A nanobody against the flagellar protein FliT

The surface this nanobody covers on FliT, a flagellar protein from Marinomonas spartinae, is made of two helical stretches, where small nonpolar side chains sit among glutamines and acidic residues.

The target: MLDTAYLVELTDELEASVQGQDVDSILQFCEQHDAFIRSIQPSNDAGVNQAIKEFAQVHQRALELVENLHTVMQNELFKSTKTRQGVIQYKGVKHAK

The starting nanobody: QVQLAESGGGLVQAGGSLRLSCAASGRTYSILSMGWFRQAPGKERDFVAGISWKSGITYYADSVKGRFTITRDNYKNTLYLQMDSLKPEDTAVYYCKGRFYDSSTGKLLEVWGQGTLVTVSS

The two are predicted to dock like this:
Amino acid sequence: MLDTAYLVELTDELEASVQGQDVDSILQFCEQHDAFIRSIQPSNDAGVNQAIKEFAQVHQRALELVENLHTVMQNELFKSTKTRQGVIQYKGVKHAK
Amino acid sequence: QVQLAESGGGLVQAGGSLRLSCAASGRTYSILSMGWFRQAPGKERDFVAGISWKSGITYYADSVKGRFTITRDNYKNTLYLQMDSLKPEDTAVYYCKGRFYDSSTGKLLEVWGQGTLVTVSS
């Protein structure tokens, strides 16, 4: 049976990472707690269900930050690939001299 | 950076009541959650009650449900524990604990108070 105190502890940890926009900490949190998060189910205790809802809301915000980072990283990789192609062409001319 | 100061402990007869307070002070933080723990002589520190600060979700150890009430004052950044129907088994040093987001470091900060002694005589 899920423990409300534990859920609040995890929610606090994740909330701090979200407030800090600390995507690395969010990813580490998700890796460390993956099995627990997947095991969360409704409880007979209304207090536990309320804590589950709060955790889920913070978790959703955390996933949105990760998704935004993935989008930004894909764009930066695309730009870096274009810049690297140009640098390779420039270096090729230097070696031809 | 963040400090917690407990007050309200003392000596009371079984069946009596006490109200503990814990004031949070400092800069560059937001409160995530707060709670009360207690440690009887020769025993480990046990959870008593907690509150999620923004949502107000309260939770209690089974041993205190129905007798203790945790509340907060957002204006004063103060946590309270109303202890009713006290028993000799409630005798312990009571500690306030808080979890904070520290905007200056971007990290979670966990802080303990120094404790306040509650003695319940039979």

Numbering is sequential along each chain, with no antibody scheme. All structures and binding outcomes here are computed, and none is measured. Each variant is made from the best design so far, called the parent, and compared with it.

The first variant is S52T/I57L, in CDR2. The binder's S52 hydrogen-bonds to the target's E54, and I57 lies against Q50 and E54. Swap in the pair and the nanobody ends up a stronger predicted binder. T52 now meets the target's V8, L57 rests on Q50 and A51, and the binder's Y101 gains a hydrogen bond to the backbone of G20. Better nonpolar packing may explain the gain, though neither substitution is tested alone. This becomes the parent.

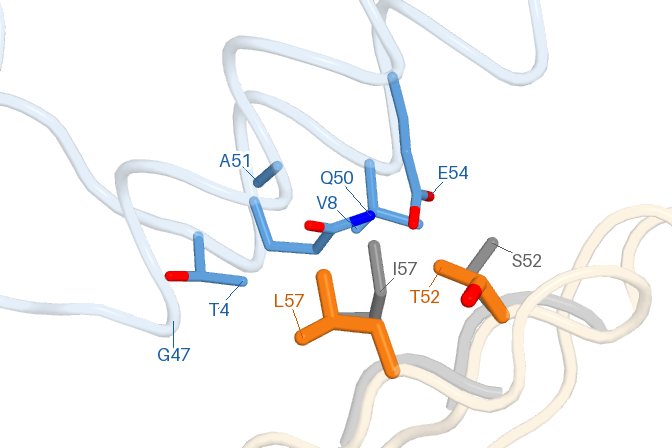
S52T and I57L near the target's V8, Q50, A51 and E54, with old side chains gray, new ones orange and target residues blue. The close-ups each come from a single predicted structure, whose polar contacts are dashed; the text follows the consensus of the predictions, so the two can differ.

R99W/Y101H alters CDR3, where R99 touches the target's E9 and forms a salt bridge with D12, and Y101 covers A16, Q19 and G20. Predicted binding deteriorates sharply, and no reliable pose emerges. Tryptophan cannot pair with an aspartate's charge, and histidine offers a smaller, more polar ring, so either could be responsible.

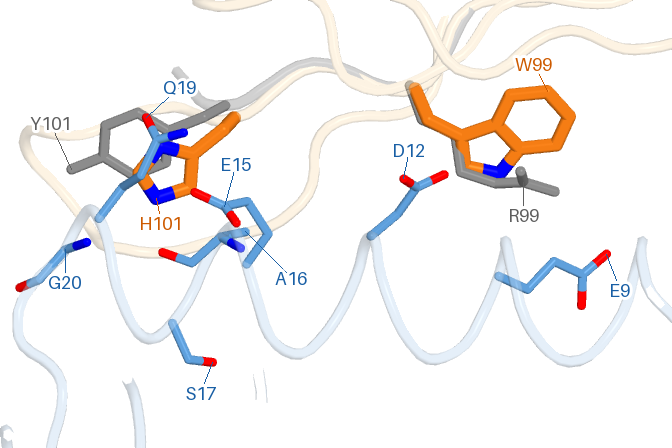
R99W and Y101H overlaid on the parent's pose, near the target's D12, A16 and Q19.

In S33D/L57N, the binder gives up a serine that hydrogen-bonds to the target's D12 and the leucine on Q50 and A51. With these in place, modelled binding falls steeply, leaving the pose uncertain. An aspartate would probably repel D12, and asparagine is a poor stand-in for a greasy side chain.

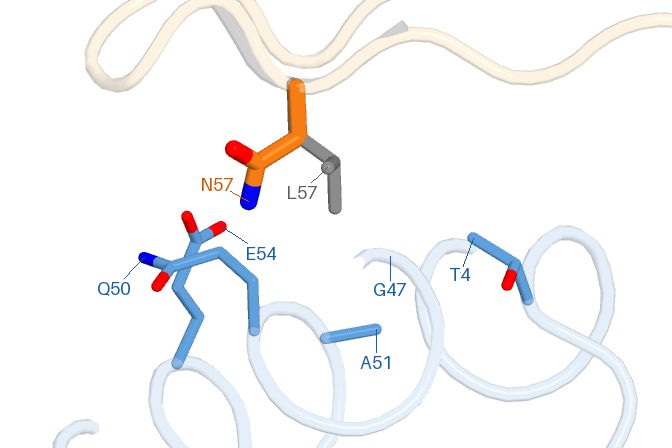
L57N overlaid on the parent's pose, near the target's Q50 and A51.

S55K/Y101F replaces a serine hydrogen-bonded to the target's E54 and removes the hydroxyl from Y101, which bonds to the backbone of Q19 and G20. The result is predicted to bind much like the parent, which is kept. K55 rests against E54, and F101 still covers A16, Q19 and G20, suggesting that the ring matters more than the hydrogen bonds.

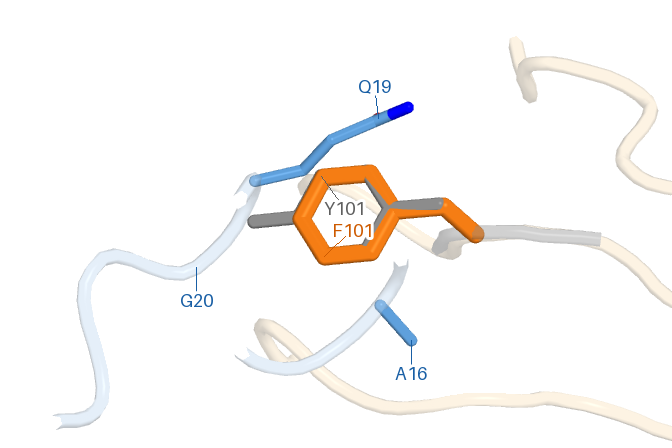
Y101F beside the target's A16, Q19 and G20.

T52E/L108G changes the binder's threonine on the target's V8 and its leucine on D12 and A16. Computed binding drops far below the parent's, with no dependable placement. Glutamate would bring a charge against a valine, near the acidic E54, while glycine leaves no side chain to pack.

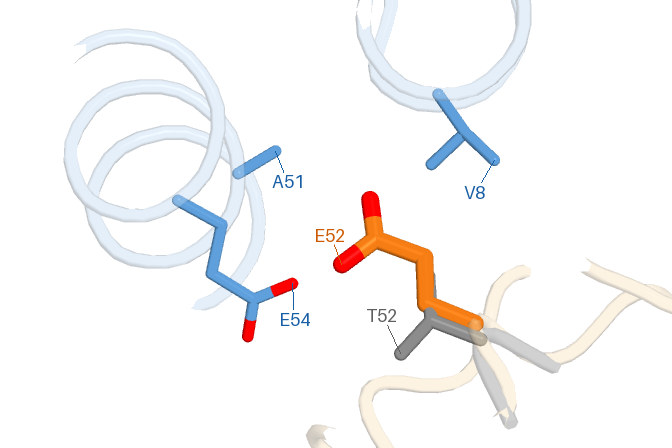
T52E overlaid on the parent's pose, near the target's V8, A51 and E54.

Y59F/Y101H involves two binder tyrosines, one lying across the target's T4, A5 and V8, the other across A16, Q19 and G20. With both replaced, predicted binding falls a long way and the pose is unresolved. Y101H is common to two large losses, which makes it a suspect, but Y59's hydroxyl may matter too.

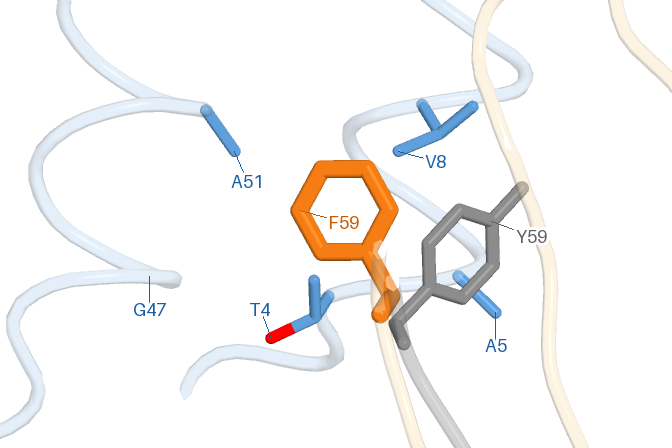
Y59F beside the target's T4, A5 and V8.

S33R/Y59L/Y101E replaces those same tyrosines along with the serine bonded to the target's D12. Swap in all three and the modelled binder ends up far weaker, without a settled pose. Arginine might suit D12 in charge yet be too long for this spot, and both aromatic rings are gone.

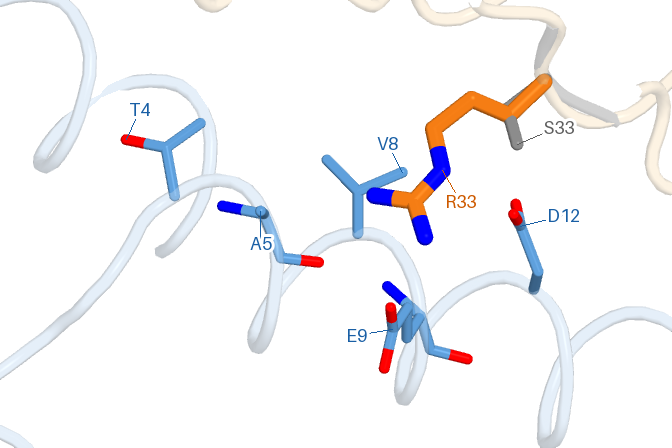
S33R overlaid on the parent's pose, near the target's V8, E9 and D12.

S30N/R99Y changes a CDR1 serine that only grazes the target's Q19, and the arginine paired with D12. Predicted binding deteriorates badly, and no clear pose remains. The missing salt bridge is the likelier cause, since S30 had little contact to lose.

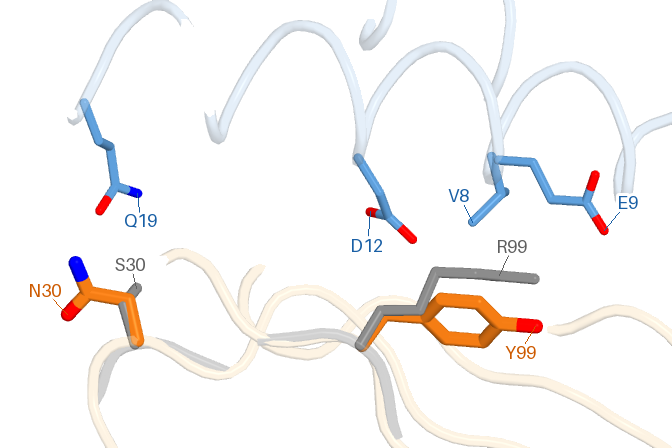
S30N and R99Y overlaid on the parent's pose, near the target's E9, D12 and Q19.

L57I/Y59R restores the binder's original isoleucine beside the target's Q50 and A51, and replaces the ring on T4, A5 and V8. With these in place, computed binding falls sharply. The nanobody adopts a different pose, with I57 on the target's Y6, and R59 touching E9 and L10, salt-bridging E13 and hydrogen-bonding to H33. Isoleucine fitted the starting pose, so the arginine probably drives the move.

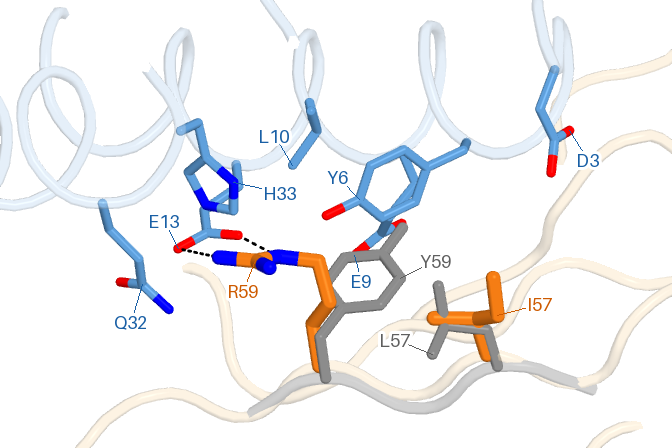
L57I and Y59R with the parent overlaid on the new pose, near the target's Y6, E9, E13 and H33.

L57V/Y101F shortens the leucine on the target's Q50 and A51, and again removes the hydroxyl near Q19 and G20. This nanobody is expected to bind about as well as the parent, which stays. V57 keeps only Q50, while F101 retains the tyrosine's packing. Both positions seem to tolerate conservative nonpolar replacements.

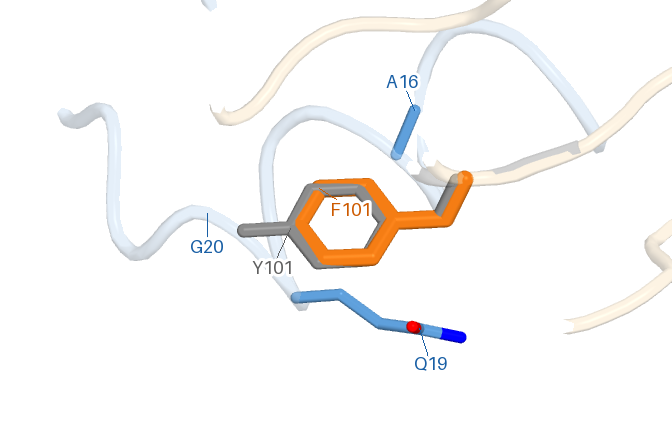
Y101F against the target's A16, Q19 and G20.

L32M/S55G changes the binder's leucine on the target's D12 and its serine bonded to E54. Predicted binding deteriorates relative to the parent. M32 reaches D12, E15 and A16, but G55 hardly meets E54. Lysine at 55 kept contact without an evident cost, so having no side chain there may be the trouble, though methionine could also contribute.

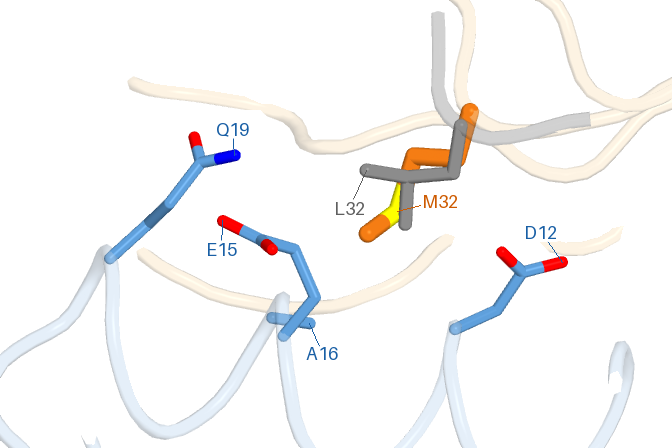
L32M beside the target's D12, E15 and A16.

S33Y/L57F/Y59H puts new rings at the binder positions facing the target's D12, its Q50 and A51, and its T4, A5 and V8, respectively. With the trio in place, modelled binding plunges and the pose becomes uncertain. Crowding at 33 or 57 is plausible, as is poorer packing at 59.

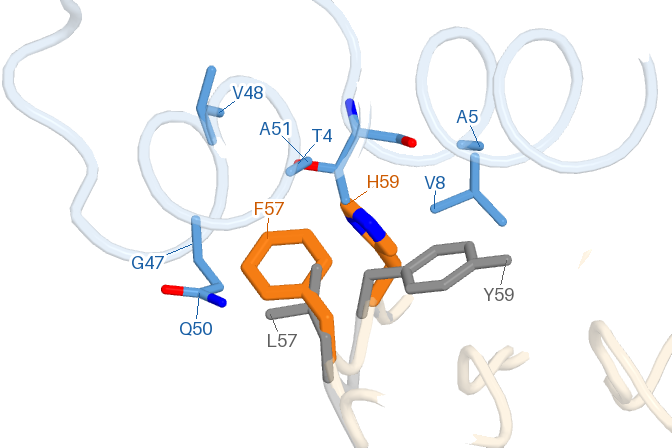
L57F and Y59H overlaid on the parent's pose, near the target's T4, V8, Q50 and A51.

S30N/G106K/E110S works around the binder's rim: S30 brushes the target's Q19, G106 brushes A16 and G20, and E110 makes no lasting contact. Swap these in and the nanobody ends up a stronger predicted binder. N30 hydrogen-bonds to Q19, while K106 stays marginal and S110 still has no steady partner. The new bond may help, as may a more positive charge facing an acidic surface, but the effects cannot be separated. This is the new parent.

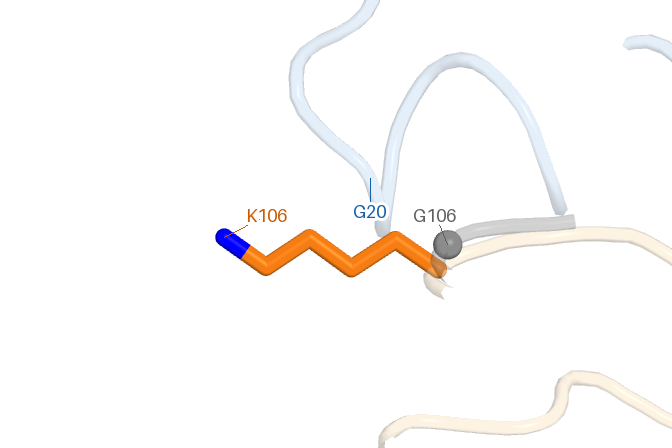
G106K near the target's G20.

N30L/K106E revisits the asparagine bonded to the target's Q19 and the lysine skimming A16 and G20. Computed binding deteriorates severely, with no trustworthy pose. Leucine cannot make that hydrogen bond, and glutamate may be repelled by the target's acids. Earlier parents docked without either N30 or K106, so lost contacts alone hardly explain so large a drop.

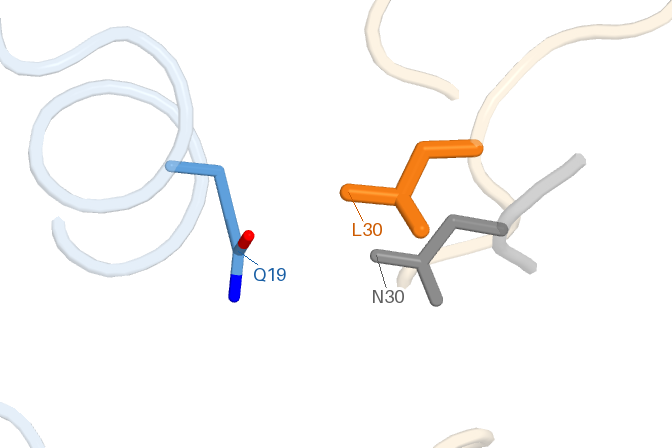
N30L beside the target's Q19.

S33N/R99Q replaces both the binder's hydrogen bond donor and its salt bridge partner for the target's D12. With the two amides in place, predicted binding falls heavily and no pose is convincing. Amides can donate hydrogen bonds, so D12 appears to need something more specific: a positive charge, a compact hydroxyl, or both.

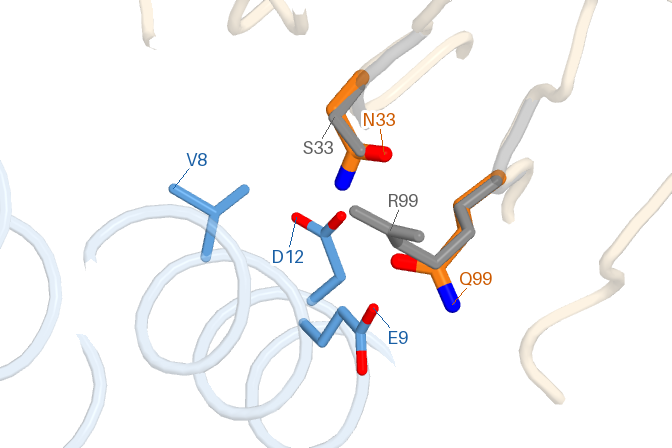
S33N and R99Q overlaid on the parent's pose, near the target's V8, E9 and D12.

S33D/Y101R puts charges in place of the serine at the target's D12 and the ring over A16, Q19 and G20. The modelled binder ends up much weaker. It docks differently, with D33 against the target's L69 and R101 salt-bridged to D22. Repulsion from D12 and loss of the ring could each disfavor the original site.

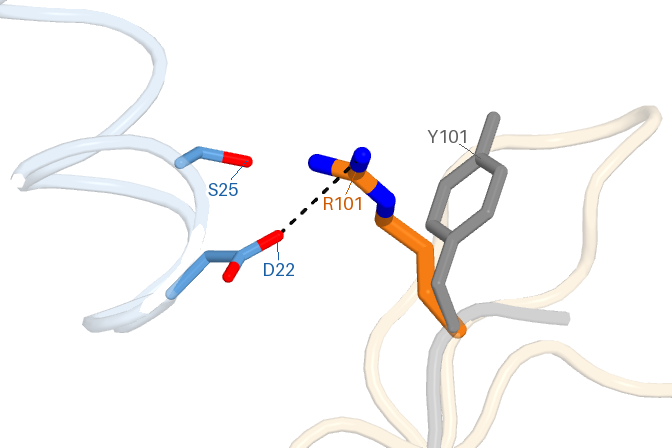
Y101R with the parent overlaid on the new pose, near the target's D22 and S25.

L32F/Y59E/L108I changes the binder's two leucines at the target's D12, of which L108 also meets A16, and the tyrosine on T4, A5 and V8. Predicted binding deteriorates greatly, and the pose is undefined. Glutamate on a largely nonpolar patch looks the poorest match, though the reshaped neighbors of D12 may share the blame.

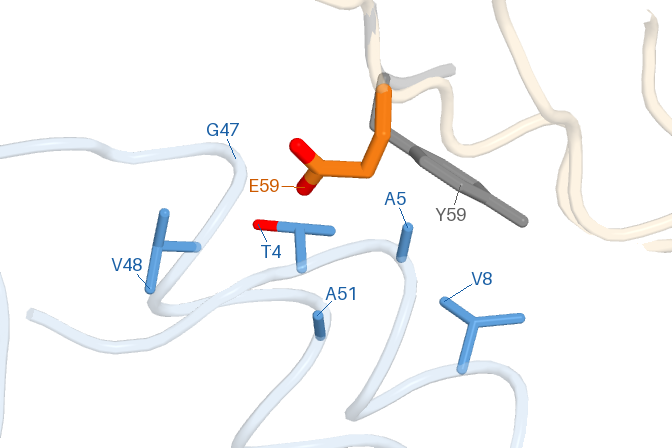
Y59E overlaid on the parent's pose, near the target's T4, A5 and V8.

The best design overall carries S30N/S52T/I57L/G106K/E110S. It has a confidently modelled interface and is predicted to bind far better than the starting nanobody.

Its sequence: QVQLAESGGGLVQAGGSLRLSCAASGRTYNILSMGWFRQAPGKERDFVAGITWKSGLTYYADSVKGRFTITRDNYKNTLYLQMDSLKPEDTAVYYCKGRFYDSSTKKLLSVWGQGTLVTVSS

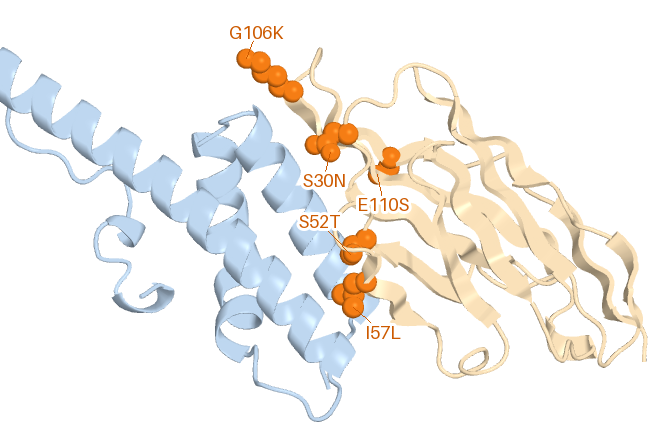
The final complex, with FliT pale blue, the nanobody pale orange and side chains that differ from the start as orange spheres.

The predictions favor a binder built around the target's D12, with arginine at 99 for the salt bridge, serine at 33 for the hydrogen bond, and leucines at 32 and 108 alongside. On one side, they favor the binder's Y59 across the target's T4, A5 and V8, supported by T52 on V8 and the framework's F47 on A5. A medium aliphatic residue at 57 suits the target's Q50, and serine or lysine at 55 keeps contact with E54. On the other side, tyrosine or phenylalanine at 101 covers the target's A16, Q19 and G20, with asparagine at 30 bonding to Q19 and perhaps a more positive rim.

The predictions argue against adding acidic residues at the interface, replacing R99, S33 or Y59, putting histidine or a charge at 101, and cutting contact residues down to glycine. Every variant combines substitutions, so these preferences are inferred, and the salt bridges gained in other poses never make up for leaving this site.